Reviewing a minibinder against a DUF3842 family protein

A lone lysine, near the start of the target's chain, supplies the only positively charged side chain at this site on a DUF3842 family protein. The rest is largely small or nonpolar residues on strands and the neighbouring helices and loops, with an aspartate in a loop and another in a helix.

Target sequence: MKVVIIDGQGGKMGQSVIAQLKKSLPKLPVVAIGTNSIATSAMLKAGADAGATGENPVIVASRDADLIIGPIGIVIADSLLGEITPAMAEAIGRSRAYKILIPVNRCNHYVVGCEDLTLTESIAQVIKQVENLL

Starting binder, 69 residues: MDDLIDRAVEMAEAAPGQPVYLRLEDGNLVELDFDPSRELDPADFLDDRFGLTEEDRARARARVAELRS

Predicted structure:
Amino acid sequence: MKVVIIDGQGGKMGQSVIAQLKKSLPKLPVVAIGTNSIATSAMLKAGADAGATGENPVIVASRDADLIIGPIGIVIADSLLGEITPAMAEAIGRSRAYKILIPVNRCNHYVVGCEDLTLTESIAQVIKQVENLL
Amino acid sequence: MDDLIDRAVEMAEAAPGQPVYLRLEDGNLVELDFDPSRELDPADFLDDRFGLTEEDRARARARVAELRS
Repeated sequence: MKVVIIDGQGGKMGQSVIAQLKKSLPKLPVVAIGTNSIATSAMLKAGADAGATGENPVIVASRDADLIIGPIGIVIADSLLGEITPAMAEAIGRSRAYKILIPVNRCNHYVVGCEDLTLTESIAQVIKQVENLL
Repeated sequence: MDDLIDRAVEMAEAAPGQPVYLRLEDGNLVELDFDPSRELDPADFLDDRFGLTEEDRARARARVAELRS
């Protein structure tokens, strides 16, 4: 199963997901793509099996991914303070991959129905969903 | 490993001059640099140094060359 994790800013969400994936599913290969090099480094330090930065890696990795994990902003053009380009959001949204999107109420969007969901609870649900797809 | 290598190589080819990192089975990272004339930028490794051997670099370069032929 081809897993891609996409994150930006400081990479904290992607770092947490990867740490838990490596603890729960240590043999599952994980490709991490940061919108900036700080996010990429954080995810590599968390145990990602491959890492890349920028728009072009997102586009090519999304093309044949089975599973894409990241904050909901990765499918919203110009989100993450502009770090998600329109081309990135389009490539992710058009991908055949199953998307596990973590709701983060920031900037220009609000996700209904997740007001009480903590990051820790979100990560636990991500891991459960990945396990169900195996 | 071969599927992961292929995915890393594809990303590296799409972003020439930008580093792509691949974790080997021993836990060490290798940098895939599609532009062989480009020297490594220490800022791309941040504060942690990755344990790249010359053998690891040669293996990654050979794989890139194989996939490009």

All structures here are computed, and every gain, loss or neutral result is an estimate from computation, with nothing measured.

In the starting model, the binder's first helix lies across the target from Lys2 to Asn56 and Val60, while its first strand forms backbone hydrogen bonds with target Asp49 and Gly51. Each mutant is made from, and compared with, the reference, meaning the best design up to that point.

The first mutant swaps binder Met11 to Trp, and the predicted effect on affinity is severely detrimental. Met11 extends from the first helix into a nonpolar patch formed by target Val31, Ile33, Ala52 and Pro57. With tryptophan, no reliable bound arrangement emerges. The likely reason is that a broad, rigid ring cannot follow a surface that flexible methionine fits.

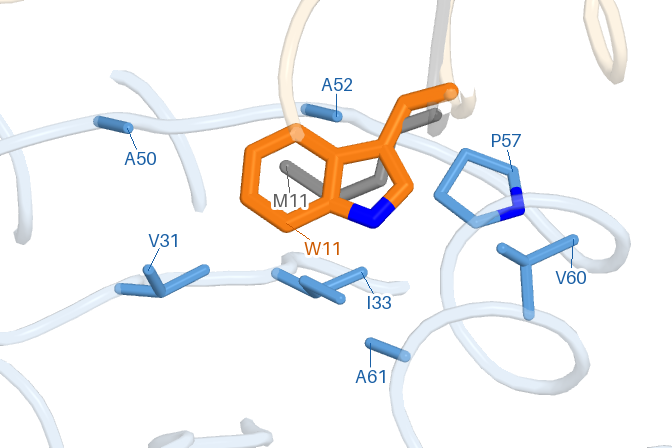
Binder Met11 to Trp near target Val31, Ile33, Ala52 and Pro57, with the old side chain gray, the new one orange and target residues blue. Throughout, dashed lines are the polar contacts of just the one model drawn; only those that persist from model to model count as bonds in the text.

When you swap binder Met11 to Ile, predicted affinity for the target falls. Isoleucine keeps the contact with target Pro57 but loses Val31, Ile33 and Ala52, and the salt bridge from binder Asp3 to target Lys2 also disappears. Being nonpolar does not seem to be enough: isoleucine branches close to the backbone and lacks methionine's reach.

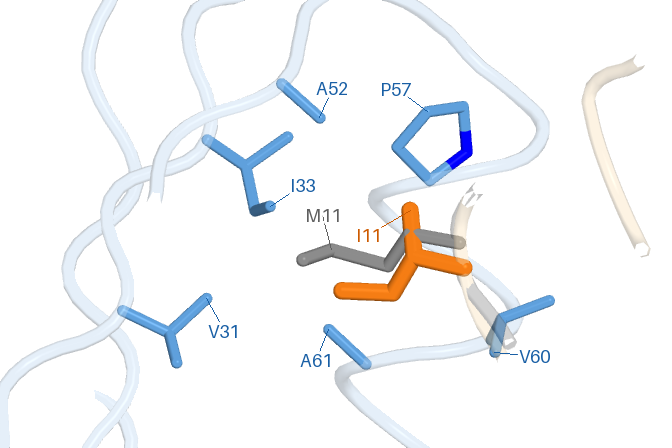
Binder Met11 to Ile, shown with target Val31, Ile33, Ala52 and Pro57.

Owing to a swap of binder Arg23 to His, the modelled complex weakens sharply. Arg23, on the first strand, hydrogen-bonds to the backbone of target Leu44 and Ala48, rests against Gly47 and Asp49, and pairs its own backbone with Asp49. The mutant cannot be placed with confidence. A short ring probably cannot deliver hydrogen-bond donors where the long arginine does.

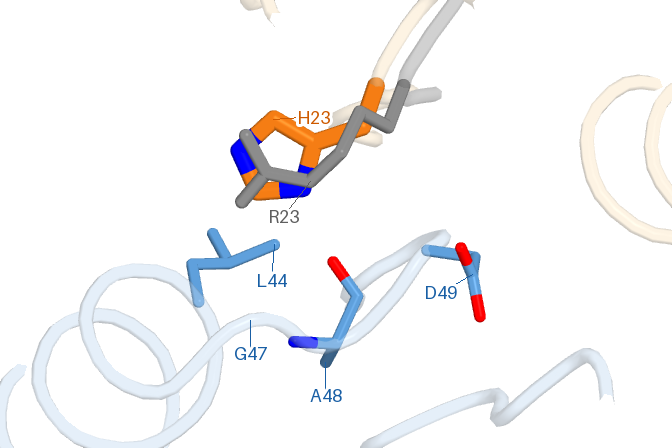
Binder Arg23 to His beside target Leu44, Gly47, Ala48 and Asp49.

The model says swapping binder Glu13 to Tyr strengthens the interface with the target. Neither side chain at this first-helix position makes a lasting target contact, and binder Glu10 even loses its packing against target Val60, so the contacts do not explain the gain. Tyr13 is carried forward in the new reference.

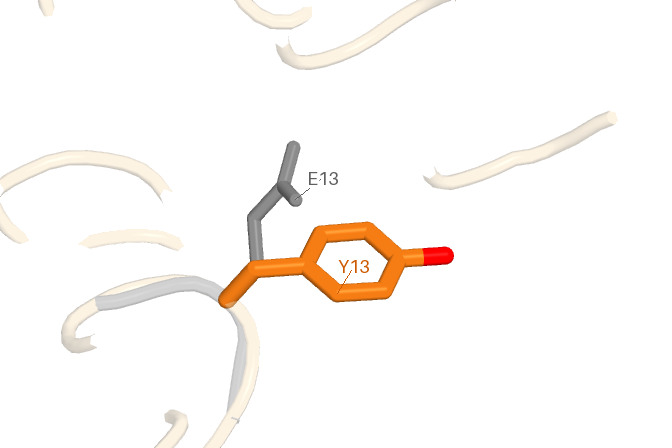
Binder Glu13 to Tyr, with no target residue near enough to draw.

Within the binder, swapping Leu4 to Gly and Leu22 to Tyr greatly decreases predicted affinity. In the reference, Leu4 on the first helix sits against target Pro29 and Asp49, while Leu22 on the first strand only grazes Asp49 and Ala50. The mutant has no dependable pose. Glycine removes packing and tends to loosen helices, and tyrosine adds bulk, but their effects cannot be separated here.

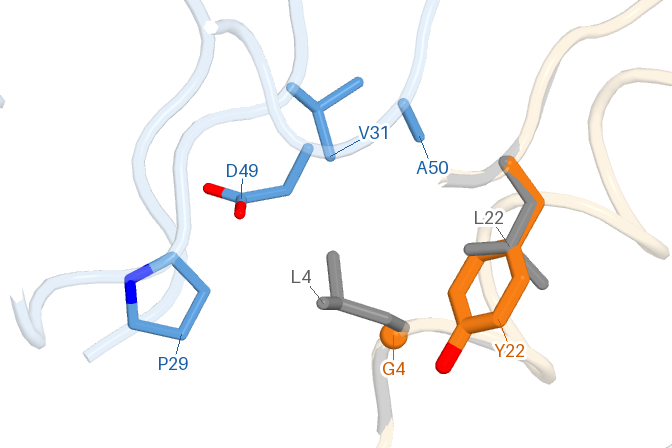
Binder Leu4 to Gly and Leu22 to Tyr, with target Pro29, Val31, Asp49 and Ala50.

For binder Ala15 to Val, the expected effect on affinity is detrimental. This residue lies in the loop after the first helix, and both alanine and valine pack against target Pro57. The contacts therefore offer no explanation, though a branched side chain may suit the loop less well.

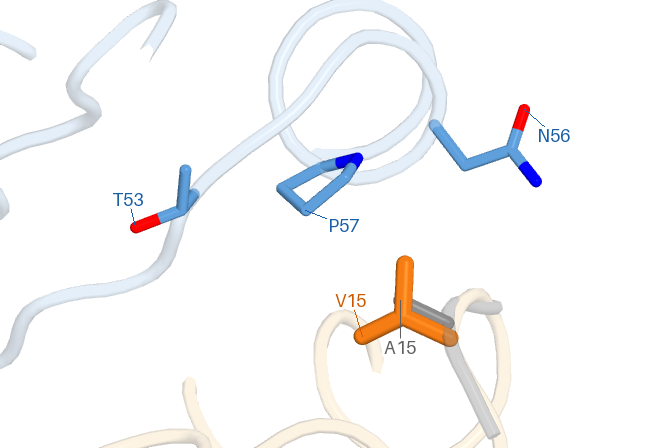
Binder Ala15 to Val near target Thr53, Asn56 and Pro57.

When you put both Val20 to Tyr and Leu22 to Tyr into the binder, computed affinity falls steeply. Val20 normally lies against target Ala52, and Leu22 skims Asp49 and Ala50. No convincing complex is found for the mutant. Large rings on this strand could crowd the backbone pairing or disturb the binder's fold, although neither swap can be blamed individually.

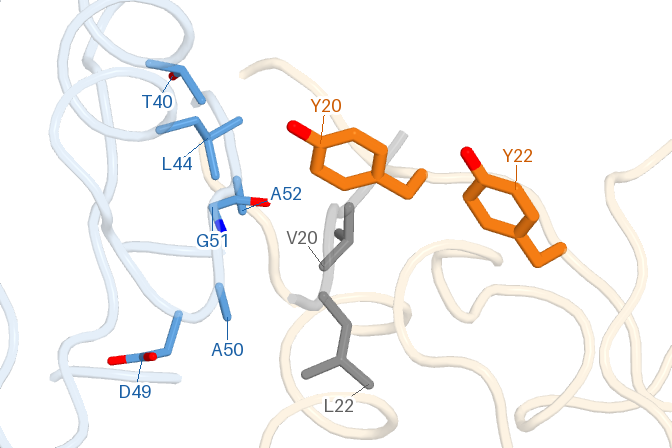
Binder Val20 to Tyr and Leu22 to Tyr, laid onto the earlier design's pose, with target Leu44, Asp49, Ala50, Gly51 and Ala52.

With binder Leu29 swapped to Phe, the predicted complex stays about as strong as before. On the second strand, leucine only brushes target Leu44 in the reference, whereas phenylalanine packs against it. The position appears to have room for a larger nonpolar group, but the fuller contact brings no clear benefit, and the swap is not kept.

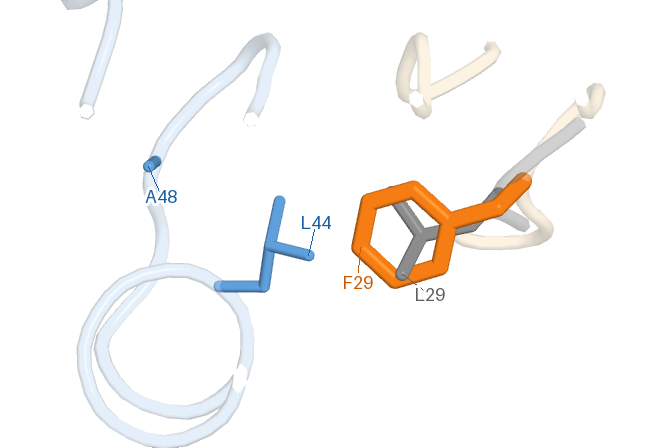
Binder Leu29 to Phe next to target Leu44 and Ala48.

The model says binder Arg7 to His, together with Pro19 to Ala, weakens the interface. Arg7, on the first helix, lies along target Lys2 and Val31 and hydrogen-bonds to the backbone of Val3. Histidine retains that packing and adds Ala61, but loses the hydrogen bond. Loop position 19 stays in faint contact with target Gly51 and Ala52. The missing bond is a plausible cause, but removing proline's rigidity could also matter.

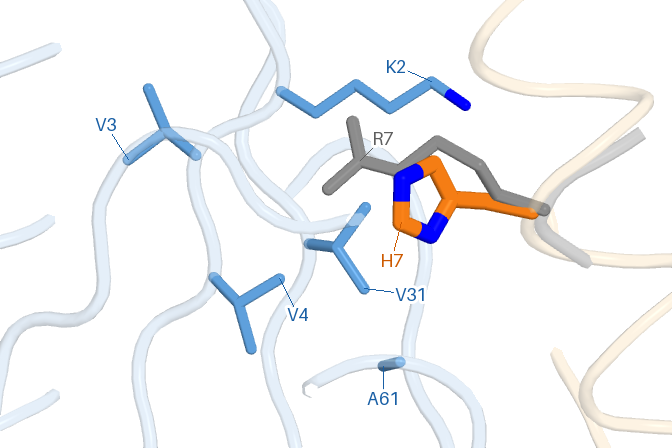
Binder Arg7 to His among target Lys2, Val3, Val4, Val31 and Ala61.

Within the binder, the Arg23 to Gln swap decreases predicted affinity. Glutamine preserves the hydrogen bonds to the backbone of target Leu44 and Ala48, along with the pairing and packing at Asp49, but no longer touches Gly47. The retained bonds may be why it fares better than histidine. Arginine's extra length, and its positive charge near Asp49, probably add something glutamine cannot.

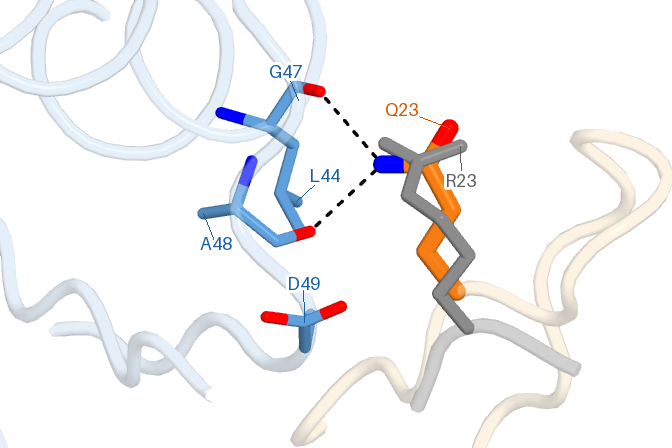
Binder Arg23 to Gln, shown with target Leu44, Gly47, Ala48 and Asp49.

Swapping binder Leu4 to Phe has a strongly detrimental effect on predicted affinity. Leucine's packing against target Pro29 and Asp49 gives way to a complex too uncertain to interpret. This time position 4 changes alone, which shows that it is sensitive in its own right. With the earlier glycine mutant, it suggests a space suited to a medium aliphatic side chain.

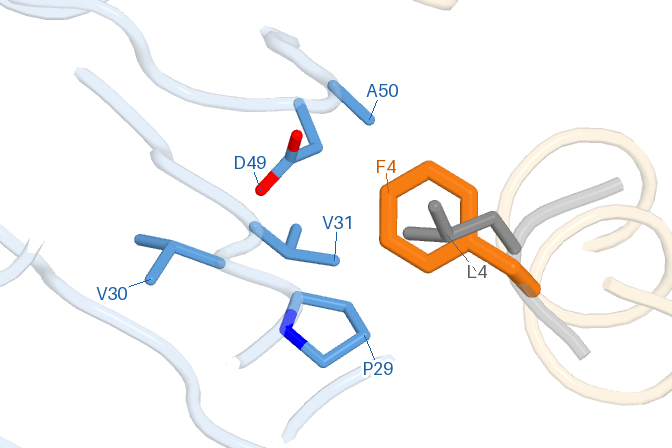
Binder Leu4 to Phe near target Pro29, Val31, Asp49 and Ala50.

When you swap binder Arg23 to Phe, modelled affinity drops heavily. Phenylalanine has no side-chain donor for the backbone of target Leu44 and Ala48, and the mutant finds no trustworthy pose. Taken with histidine and glutamine, this suggests that the target's loop calls for a flexible, extended hydrogen-bond donor and accommodates rings poorly.

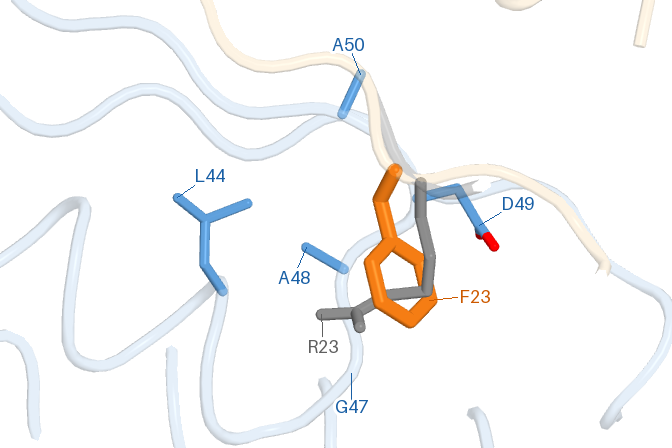
Binder Arg23 to Phe, laid onto the earlier design's pose, beside target Leu44, Gly47, Ala48 and Asp49.

Owing to a swap of binder Met11 to Gly, the computed complex weakens drastically. Glycine leaves nothing to cover target Val31, Ile33, Ala52 and Pro57, may destabilize the helix, and yields no well-defined docking. Since larger, branched and absent side chains all do worse, methionine's combination of length and flexibility seems to be what fits.

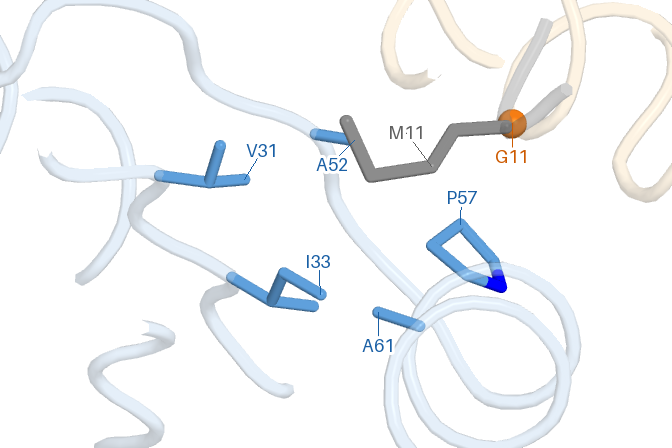
Binder Met11 to Gly, with target Val31, Ile33, Ala52, Pro57 and Ala61.

The model says binder Glu39 to Pro strengthens the interface. This loop position has no persistent target contact before or after, so any explanation is indirect. Proline may stiffen the loop, or losing a negative charge may help this acidic binder. Pro39 joins Tyr13 in the reference.

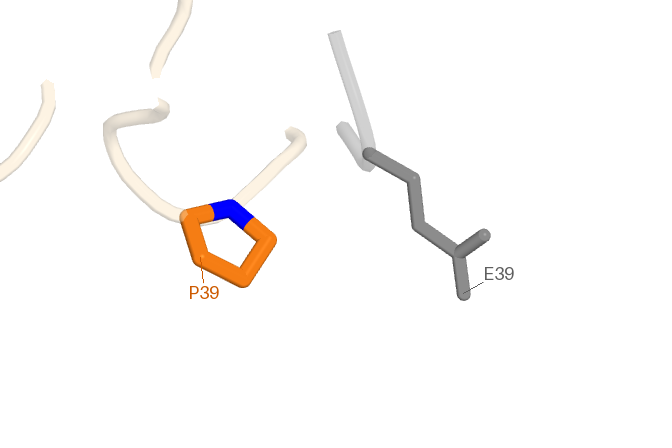
Binder Glu39 to Pro, with the old binder laid onto the new pose and no target residue close enough to draw.

Within the binder, swapping Leu22 to Arg decreases expected affinity by a wide margin. Leucine makes only glancing contact with target Asp49 and Ala50, yet the mutant has no credible bound pose, despite offering a positive charge near that aspartate. Leu22 may chiefly support the binder's own core, a role that would suit neither arginine nor the tyrosine in the earlier paired swaps.

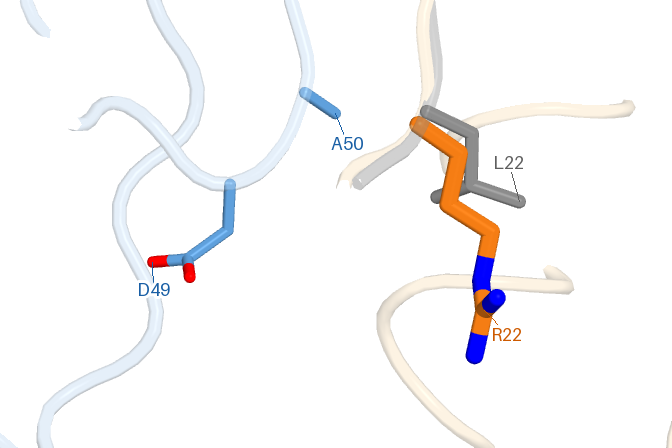
Binder Leu22 to Arg near target Asp49 and Ala50.

For binder Ala8 to Val with Leu29 to Ile, the predicted effect on affinity is strongly beneficial. Ala8 on the first helix has no stable target contact, whereas valine just reaches target Ala50. Ile29 packs against target Leu44, as leucine does in the current reference, and binder Tyr21 gains packing on target Gly51. Modest extra bulk in the helix and a strand-favoring isoleucine may seat the binder more snugly, though neither swap is tested alone. Both enter the reference.

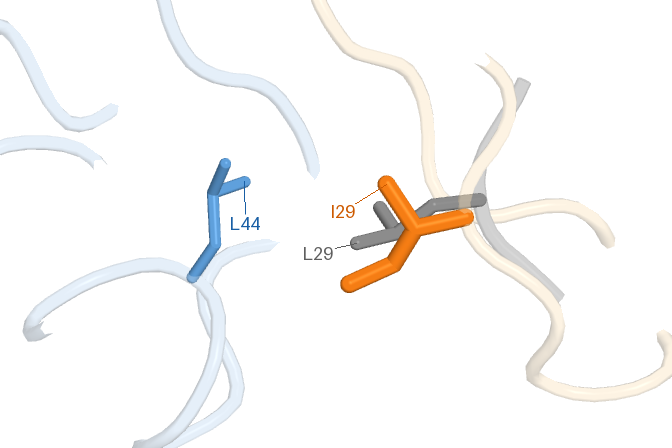
Binder Leu29 to Ile beside target Leu44.

When you put Arg7 to Asn and Gln18 to Asn into the binder, predicted affinity falls. Asn7 still meets target Val31 but loses Lys2 and the hydrogen bond to Val3. In the loop, Asn18 bonds to the backbone of target Thr53, which glutamine scarcely touches. Elsewhere, binder Asp3, Ala15 and Ile29 lose their contacts with target Lys2, Pro57 and Leu44, respectively. The new bond apparently cannot offset these losses. Both mutants that shorten Arg7 lose its hydrogen bond and do worse, but each carries a second swap.

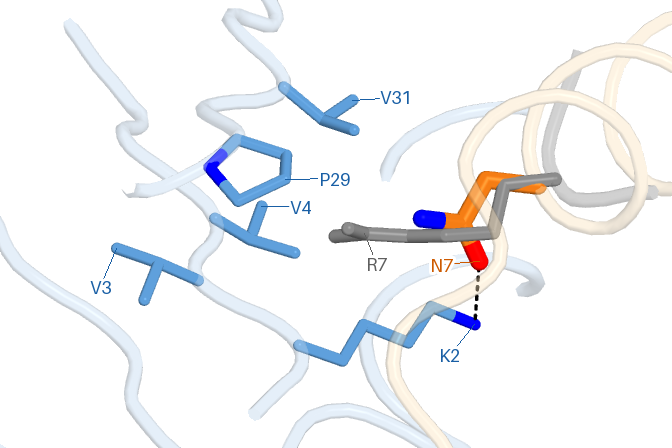
Binder Arg7 to Asn, shown with target Lys2, Val3, Val4, Pro29 and Val31.

The best design overall combines Ala8 to Val, Glu13 to Tyr, Leu29 to Ile and Glu39 to Pro. Its predicted binding is far better than that of the start, and its interface is modelled with confidence.

Final binder: MDDLIDRVVEMAYAAPGQPVYLRLEDGNIVELDFDPSRPLDPADFLDDRFGLTEEDRARARARVAELRS

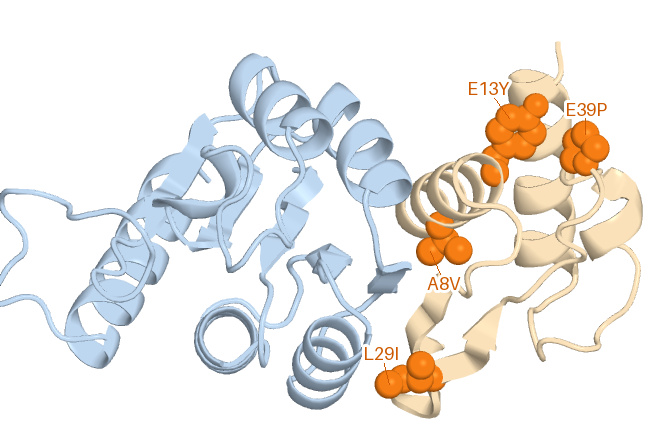
The whole final complex, with the target pale blue, the binder pale orange and side chains that differ from the start as orange spheres.

For this target, the predictions favor a long, flexible nonpolar side chain at binder position 11, with methionine covering target Val31, Ile33, Ala52 and Pro57. They favor arginine at binder position 23, bonding to the backbone of target Leu44 and Ala48, and backbone pairing from binder Tyr21 and Arg23 to target Gly51 and Asp49. Binder Arg7 probably merits keeping for its reach to target Val3, as do leucines at binder positions 4 and 22 and a small alanine at 15 against target Pro57. Binder position 29 accepts several nonpolar side chains against target Leu44. The salt bridge from binder Asp3 to target Lys2, the contacts of binder Ala14 with target Asn56 and Val60, and the like charges of binder Glu10 and target Asp64 remain untested directly.

The predictions argue against rings at binder positions 4, 11 and 23, a shortened side chain at 11, a charge at 22, and paired tyrosines at 20 and 22. They favor keeping the main contacts intact while making modest nonpolar adjustments around them, as with Val8 and Ile29 together, and exploring positions away from the interface, as with Tyr13 and Pro39.